An arginine lies on one strand of the target, a bacterial cyclic nucleotide-binding domain-containing protein, with a valine and an isoleucine close by. The binder, a three-helix miniprotein of 64 residues, spans these strands and reaches the target's last helix.

Target sequence: MGIEKITEILRMCELFRELSDNELESIAKSGRIEKFESGEKIYEQGSIGTKLYILSEGRVTLERRVDLGGVRAANITVFALKEQKNRRLMGGWCALVGEQHVQMCSAVCEKPTKVISMRCSDLRETIIKDSTMRIKILEKLILLLRDRIYSSYEAIETL

Starting binder: DDPVMKVIEIYLLFLLIDSDDDDFEELSKRFYEAVMPELNPKEQKQFEKLYDKIYKAYERRKNR

Structure prediction before any mutation:
């Protein structure tokens, strides 16, 4: 397992990029590289989330089966994660807030894909025992959420 | 009103909010292609209008 490679991917990730090298390395110790083929699902809508995933290489589409009434349903695309972008996180709220959750989307690989996977329990133990790291992560999360709220106002106003 | 159209509108609006300009053209087309065949003719007409409205909002954002 390449701690240095995992640390480099974490440094690009939107939630962890403000962490020091030592902080990134401590998180990276919980990480594993997992490989998926084109068409494989990393996780399915409706399953219990126990891991956080971070895109390393490839492309992942988040899809949701939406009921359209009667027996009709559509599998719609909600978002796509790309190796060229900083938004790389999928699954895994359990690591941040200490609660298991039902996966809201399926994560489907569009091509051969590598992710860093971390058990939420392992990552949470690392974060909880380092208050400086925890504050950095939570503050970044707040800023990311604020930016999403502002983007929502902007989008509504262009309607 | 029509709960089916409300659900579709909400998800299409989320797609607009979450997607940057590079992605929205591709992802909205995939959204359209996944949804349109599942709708009856009345719903298809309503969805076409909704899709056009949201796509125009994307174009205004992109051109600012």
């Amino acid at each position: 397992m390449g701690i240095e490679k995992i640390t480099e991917i974490l440094r690009m990730c939107e939630l962890f990029r403000e962490l020091s090298d030592n902080e990134l390395e401590s998180i990276a110790k919980s990480g594993r590289i997992e490989k998926f083929e084109s068409g494989e699902k990393i996780y399915e809508q409706g399953s219990i989330g126990t891991k956080l995933y971070i895109l390393s290489e490839g492309r992942v589409t988040l899809e949701r089966r939406v009921d359209l009434g009667g027996v009709r349903a559509a599998n719609i695309t909600v978002f796509a994660l790309k190796e060229q972008k900083n938004r790389r996180l999928m699954g895994g709220w359990c690591a941040l807030v200490g609660e298991q959750h039902v996966q809201m989307c399926s994560a489907v690989c569009e091509k051969p894909t590598k992710v860093i996977s971390m058990r939420c329990s392992d990552l949470r133990e690392t974060i909880i025992k380092d208050s400086t790291m925890r504050i950095k992560i939570l503050e970044k999360l707040i800023l990311l959420l604020r930016d999403r709220i502002y983007s929502s106002y902007e989008a509504i106003e262009t309607l | 009103d029509d709960p089916v159209m409300k659900v579709i509108e909400i998800y299409l609006l989320f797609l607009l909010i979450d997607s940057d300009d590079d992605d929205f053209e591709e992802l909205s087309k995939r959204f359209y292609e996944a949804v349109m065949p599942e709708l009856n003719p009345k719903e298809q007409k309503q969805f076409e209008k909704l899709y056009d409205k949201i796509y125009k909002a994307y174009e205004r954002r992109k051109n600012r």

Every structure and outcome here is computed, not measured. Each variant is built on the incumbent, the best design so far, and compared with it. Mutations and numbered positions refer to the binder; three-letter residues are the target's unless marked otherwise.

The first variant combines I8L, L13E, V35R and N40Q. On helix 1, positions 8 and 13 rest against Leu68 and Leu159; position 35 grazes Ala74 and Ile76, and position 40 grazes Arg72. Predicted binding worsens sharply, and no reliable complex emerges. Placing charges beside hydrophobic residues may be the cost, but no mutation is tested alone.

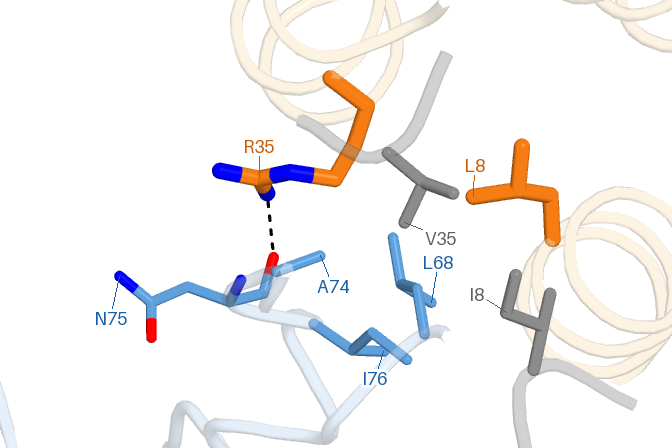
V35R and I8L near Leu68, Ala74 and Ile76, with old side chains gray, new ones orange and target residues blue. Each close-up shows one of several predicted models, with close polar atoms joined by dashes; only those that persist from model to model count as bonds in the text.

On helix 2, D23W replaces a salt-bridge partner of Lys82, and R30I an arginine that pairs with Glu110 but sits near the like-charged Arg59. Together they greatly weaken predicted binding. The model cannot place this binder with confidence, perhaps because neither new side chain can pair with a charge.

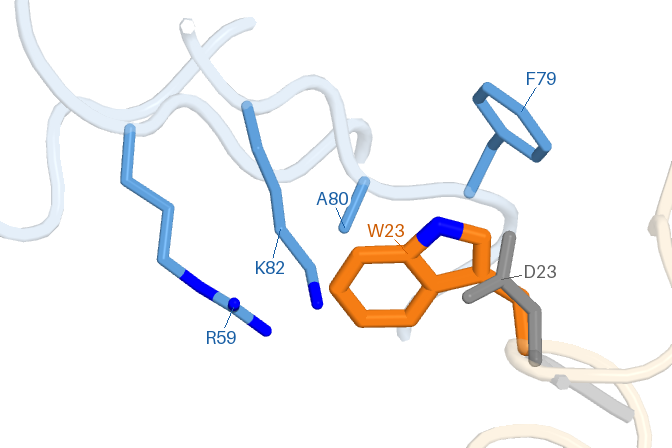
D23W beside Arg59, Phe79 and Lys82.

E26S, E43R and R64N alter residues that form salt bridges with Arg59, Arg72 and Glu154, respectively, while A34V enlarges one just reaching Ala74 and Asn75. The computed call is a large loss. Again the placement is uncertain; giving up these charge pairs and turning an arginine toward Arg72 are plausible causes.

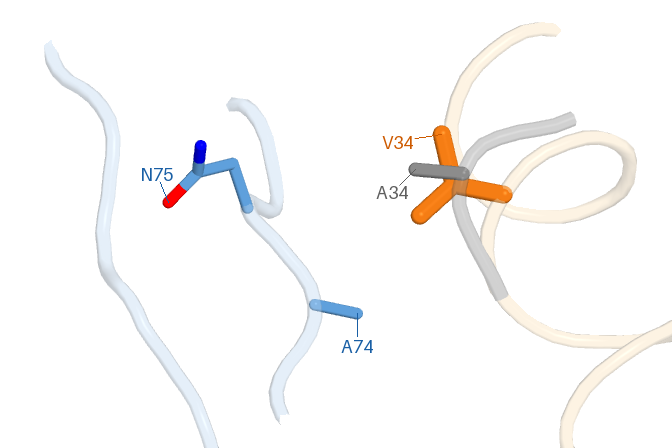
A34V beside Ala74 and Asn75.

Next come Y11D and S19N. The helix 1 tyrosine hydrogen-bonds to the target's Arg64 and lies against it, Val66 and Ile76; the loop serine has no lasting contact. Predicted binding improves, and this becomes the incumbent. The aspartate forms a salt bridge with that arginine and still touches Ile76. The asparagine hydrogen-bonds to the Val78 backbone and leans on Phe79. Either new polar match could explain the gain.

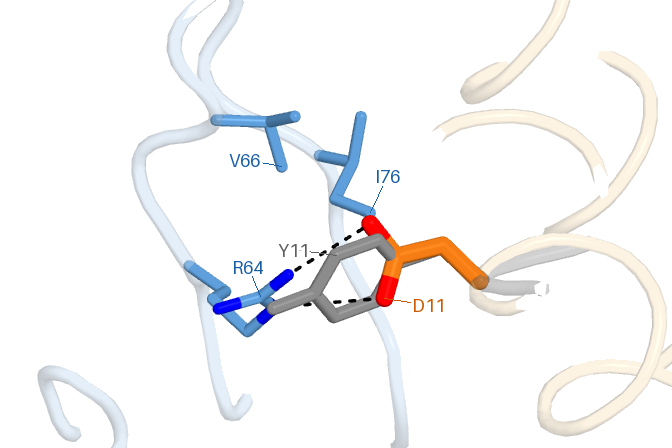
Y11D beside the target's Arg64, Val66 and Ile76.

I8R changes the isoleucine against Leu68, and N19A the newly installed asparagine. The pair weakens modelled binding considerably. The arginine finds no stable partner, and the alanine only brushes Phe79. A methyl group cannot hydrogen-bond to Val78, which may account for part of the loss.

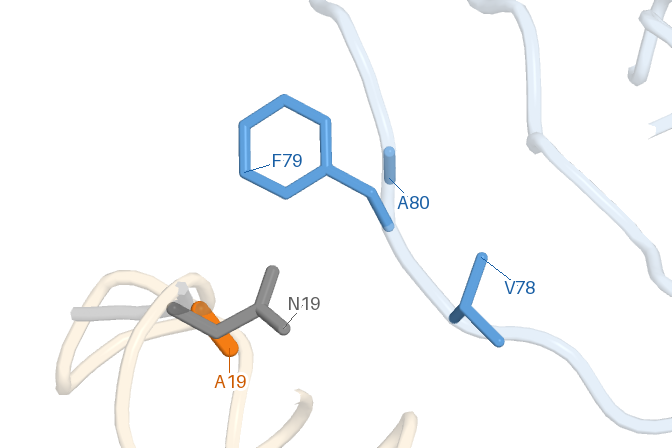
N19A beside Val78 and Phe79.

I17L alters a helix 1 residue nestled against Ser151, Ser152 and Ala155, and E43Y the helix 3 partner of Arg72. The predicted call is a loss. The leucine shifts to Glu154 and Ala155, the tyrosine makes no lasting contact, and the binder's Asn19 loses its hydrogen bond. Leucine branches differently from isoleucine, so it may seat the helix differently.

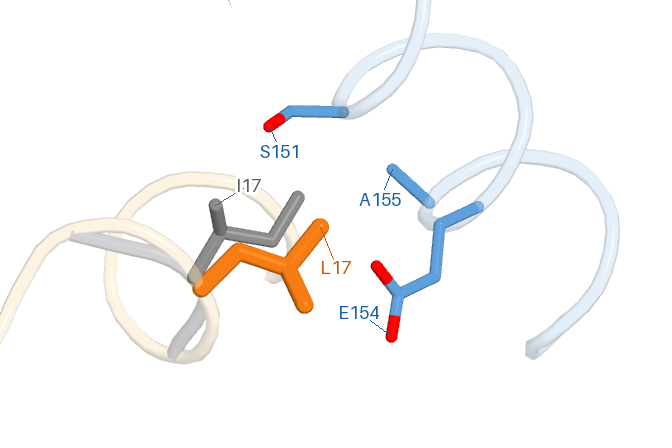
I17L near Ser151, Glu154 and Ala155, with the old binder overlaid on the new pose.

F31M swaps the helix 2 ring that touches Ile76, and N40R a loop residue at the fringe of Arg72. Predicted binding holds, and the incumbent stays. Methionine keeps the Ile76 contact, suggesting that a ring is unnecessary. The arginine lies along Arg72, where added contact may offset charge repulsion.

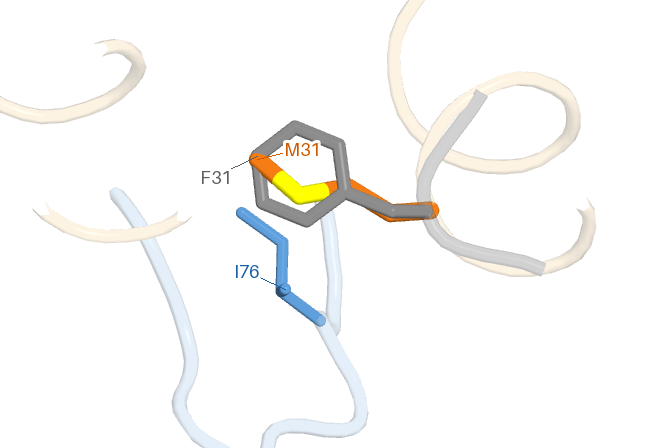
F31M beside Ile76.

Another variant carries L15F, N19Y, R30S and E38Q. Position 15 contacts Val78, 19 holds the Val78 backbone and Phe79, 30 engages Thr77 and Glu110, and 38 touches Leu68 and bonds to Arg72 through the backbone. Computed binding is much weaker. Glutamine preserves the contacts at 38, but the other new side chains make glancing contact at most, so they are the likelier causes.

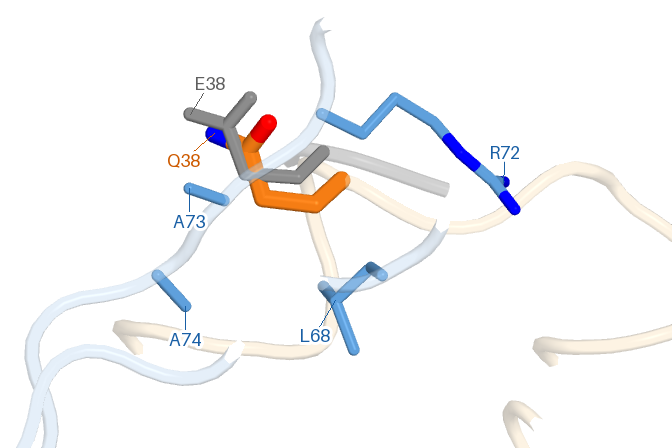
E38Q beside Leu68, Arg72 and Ala73.

I17G removes the side chain facing Ser151, Ser152 and Ala155, while L39R changes a loop leucine that skims Leu68 and Arg72. The call is a large predicted loss. The arginine hydrogen-bonds to the Arg72 and Ala73 backbone, though it brings like charges together. Glycine scarcely reaches the target, probably leaving a gap and loosening helix 1.

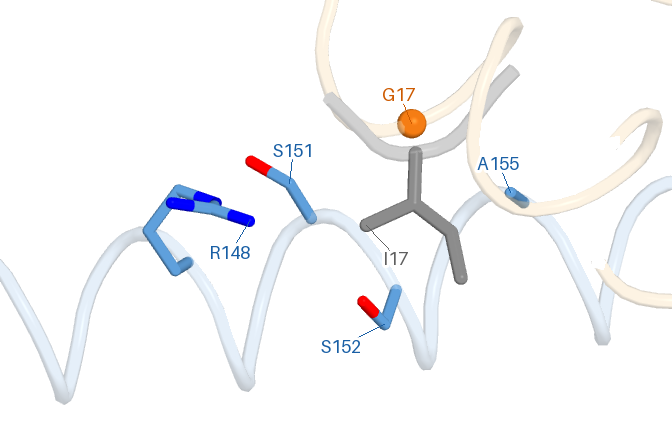
I17G beside Ser151, Ser152 and Ala155.

V4A trims a residue touching Leu68 at the start of helix 1, and L16I alters one with a faint contact to Ala155. Predicted binding is essentially unchanged, so neither is kept. Alanine still reaches Leu68, while isoleucine has no consistent partner. Little bulk seems needed at position 4.

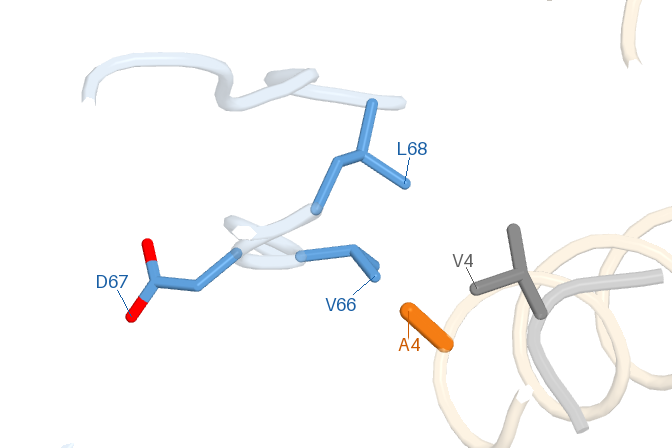
V4A near Val66 and Leu68, with the old binder superposed on the new pose.

V4L enlarges that same valine, alongside F14M, which replaces a ring lying against Arg148. Modelled binding stays about level. Leucine keeps the Leu68 contact and methionine only grazes Arg148, suggesting that the ring contributes little.

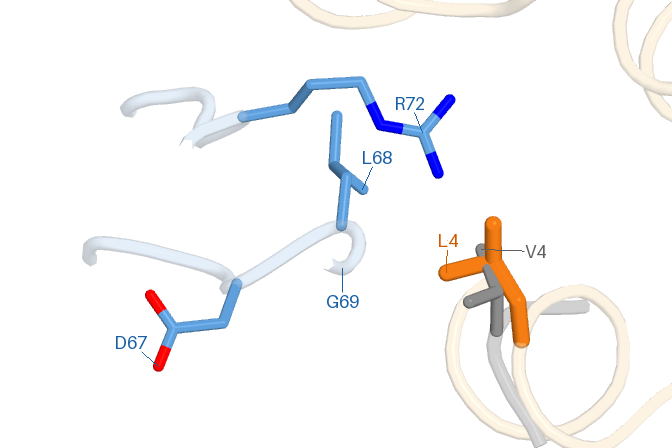
V4L beside Leu68 and Arg72.

V4I revisits the Leu68 contact, and R60L replaces a helix 3 arginine that touches Thr158 and hydrogen-bonds to its backbone. The predicted call is no change. Isoleucine also meets Leu68, while leucine gives up the hydrogen bond. That bond may be worth little because it lies near the target's chain end, where water can compete.

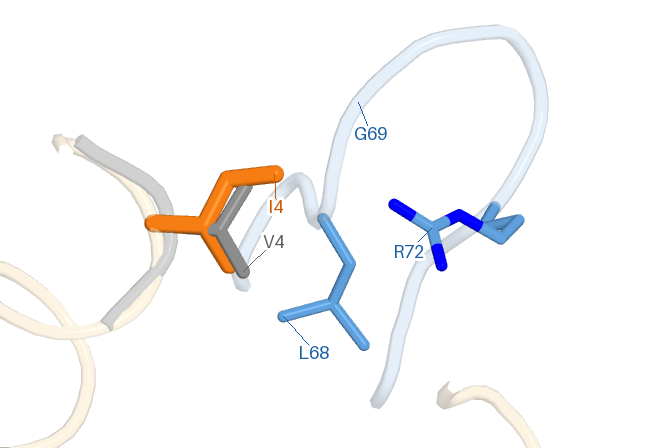
V4I beside Leu68 and Arg72.

L16K changes the leucine near Ala155, and N19P the asparagine bound to Val78 and Phe79. Predicted binding falls steeply. Lysine just reaches the like-charged Arg148, proline makes no lasting contact, and the binder's Ile17 leaves both serines. Proline cannot donate a hydrogen bond and may also distort the loop.

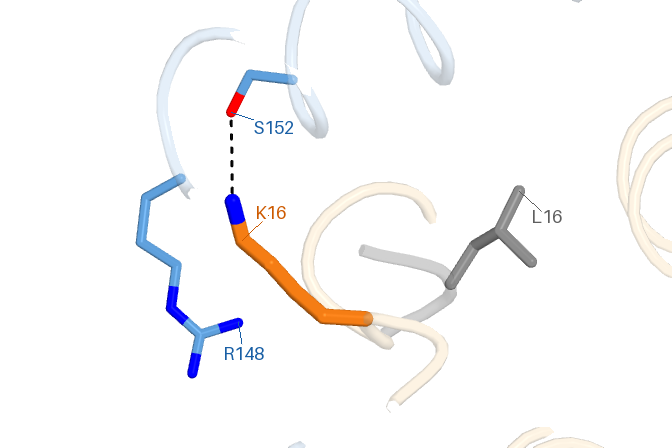
L16K near Arg148 and Ser152, with the old binder overlaid on the new pose.

V7T, F31A, E33D and K53R arrive together. Position 7 skims the target's Arg64 and Val66, 31 touches Ile76, 33 has no steady partner, and 53 touches Leu159. The set strengthens predicted binding and becomes the incumbent. Threonine settles against Val66, positions 31 and 53 largely withdraw, and the aspartate remains free. The binder's Asp11, Leu13 and Asp18 gain contacts as others vanish, so the contacts do not clearly explain the improvement.

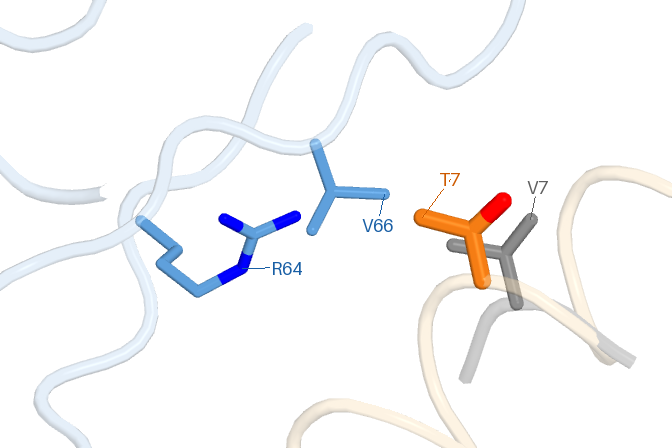
V7T beside the target's Arg64 and Val66.

R30I returns with E38K, altering the partner of Glu110 and the glutamate at Leu68 and Arg72. The computed call is no change. Isoleucine only brushes Thr77; lysine retains the backbone bond to Arg72, hydrogen-bonds to the Ala73 backbone and touches Ala74. Either the Glu110 salt bridge is dispensable, or the new contacts compensate.

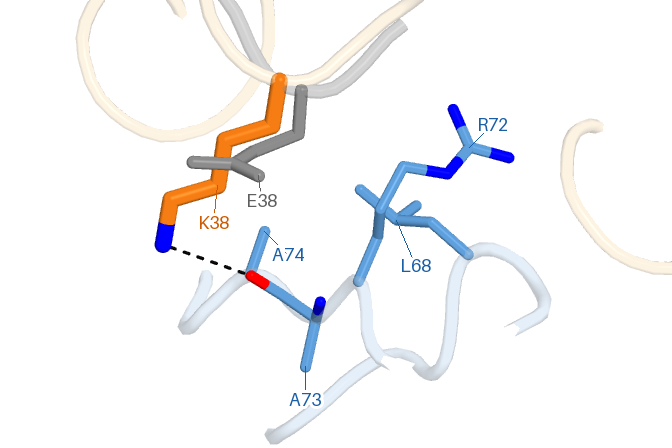
E38K beside Arg72, Ala73 and Ala74.

E38L and L39E exchange neighbors that both touch Leu68, the first also bonding to Arg72 through the backbone. Predicted binding holds. The new leucine meets Leu68, the glutamate has no partner, and backbone bonds to Arg72 now come from positions 34 and 35. The salt bridge from position 43 disappears, so this edge seems able to rearrange at little net cost.

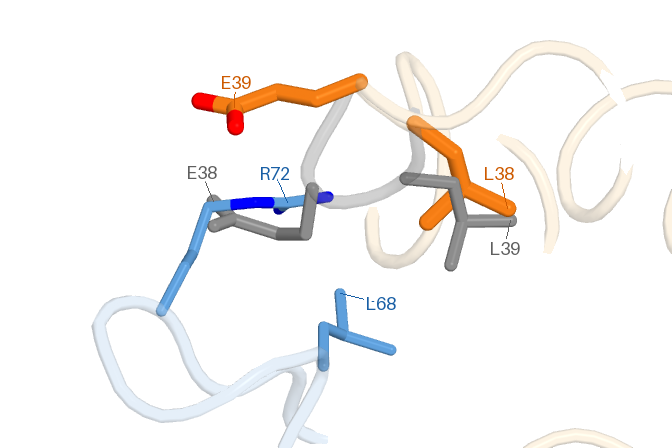
E38L and L39E near Leu68 and Arg72, with the old binder superposed on the new pose.

I17A, N19S, E38V and R64Q change the residues facing, in turn, Ser151 to Ala155, Val78 and Phe79, Leu68 and Arg72, and Glu154. They weaken predicted binding. Valine preserves the contacts at 38, but alanine keeps only Ser151, serine loses the Val78 bond, and glutamine leaves Glu154. Those losses are the likelier explanation.

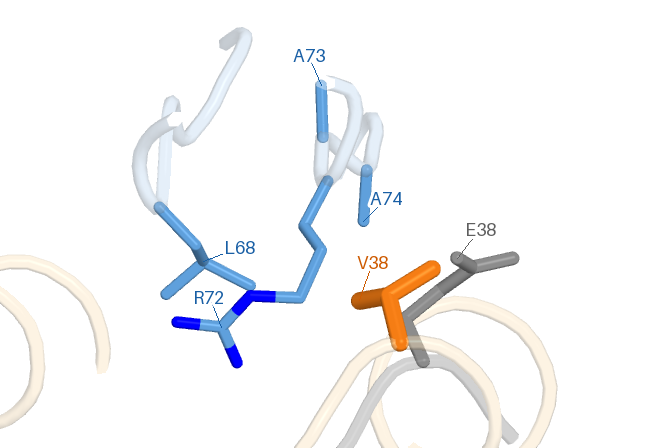
E38V beside Leu68, Arg72 and Ala73.

R30I, E43D and R64S alter the partners of Glu110, Arg72 and Glu154, while A57T enlarges a helix 3 alanine set against Thr158 and Leu159. The modelled call is a large loss. Threonine keeps both neighbors but loses a backbone bond to Thr158. The salt bridges all go, even with aspartate at 43, which is perhaps too short. Their combined loss may exceed what the interface can absorb.

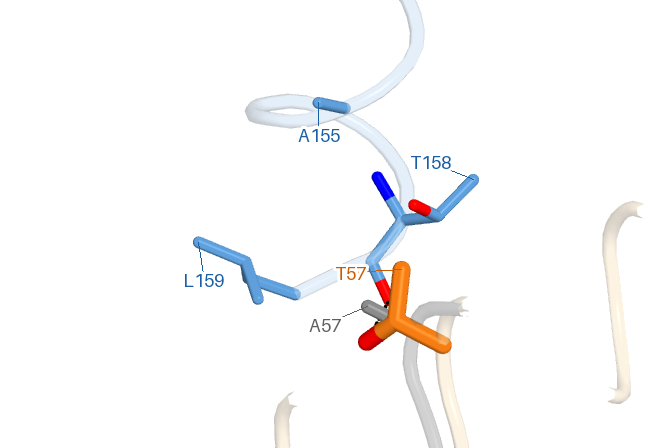
A57T beside Ala155, Thr158 and Leu159.

V4A and E38V are now paired, changing residues that both touch Leu68. Predicted binding improves, giving a new incumbent. Alanine retains its contact; valine keeps Leu68 and the backbone bond to Arg72 and adds Ala73. The binder's Ile8 takes over Val66 from position 7. A compact hydrophobic side chain plausibly suits this patch, though neither mutation is isolated and each appeared earlier in a variant that did not advance.

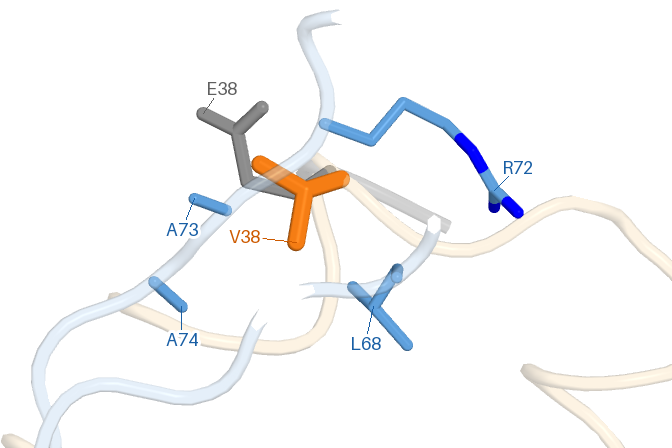
E38V against Leu68, Arg72 and Ala73.

This is the best design overall, carrying V4A, V7T, Y11D, S19N, F31A, E33D, E38V and K53R. Its interface is modelled with confidence, and its predicted binding is far better than the start's.

Final binder: DDPAMKTIEIDLLFLLIDNDDDDFEELSKRAYDAVMPVLNPKEQKQFEKLYDRIYKAYERRKNR

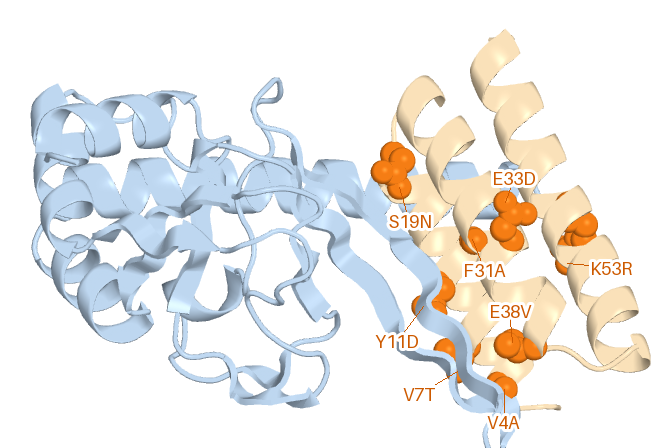
The final complex, with the target pale blue, the binder pale orange and side chains that differ from the start shown as orange spheres.

The predictions favor isoleucine at 17 against Ser151, Ser152 and Ala155, and asparagine at 19 to bond with the Val78 backbone. Every variant replacing either fares worse, although always with other mutations present. They also favor acidic residues opposite the target's positive charges: position 11 for its Arg64, 18 for Arg148, 20 and 23 for Lys85 and Lys82, 26 for Arg59, and 43 for Arg72. Around Val66, Leu68 and Ala73, modest hydrophobic side chains fit, with alanine at 4, isoleucine at 8 and valine at 38, though 4 and 38 accept alternatives. Position 31 needs no ring. The models argue against shrinking 17, removing the amide at 19, putting charges at the hydrophobic contacts of 8 and 13, and surrendering several salt bridges at once.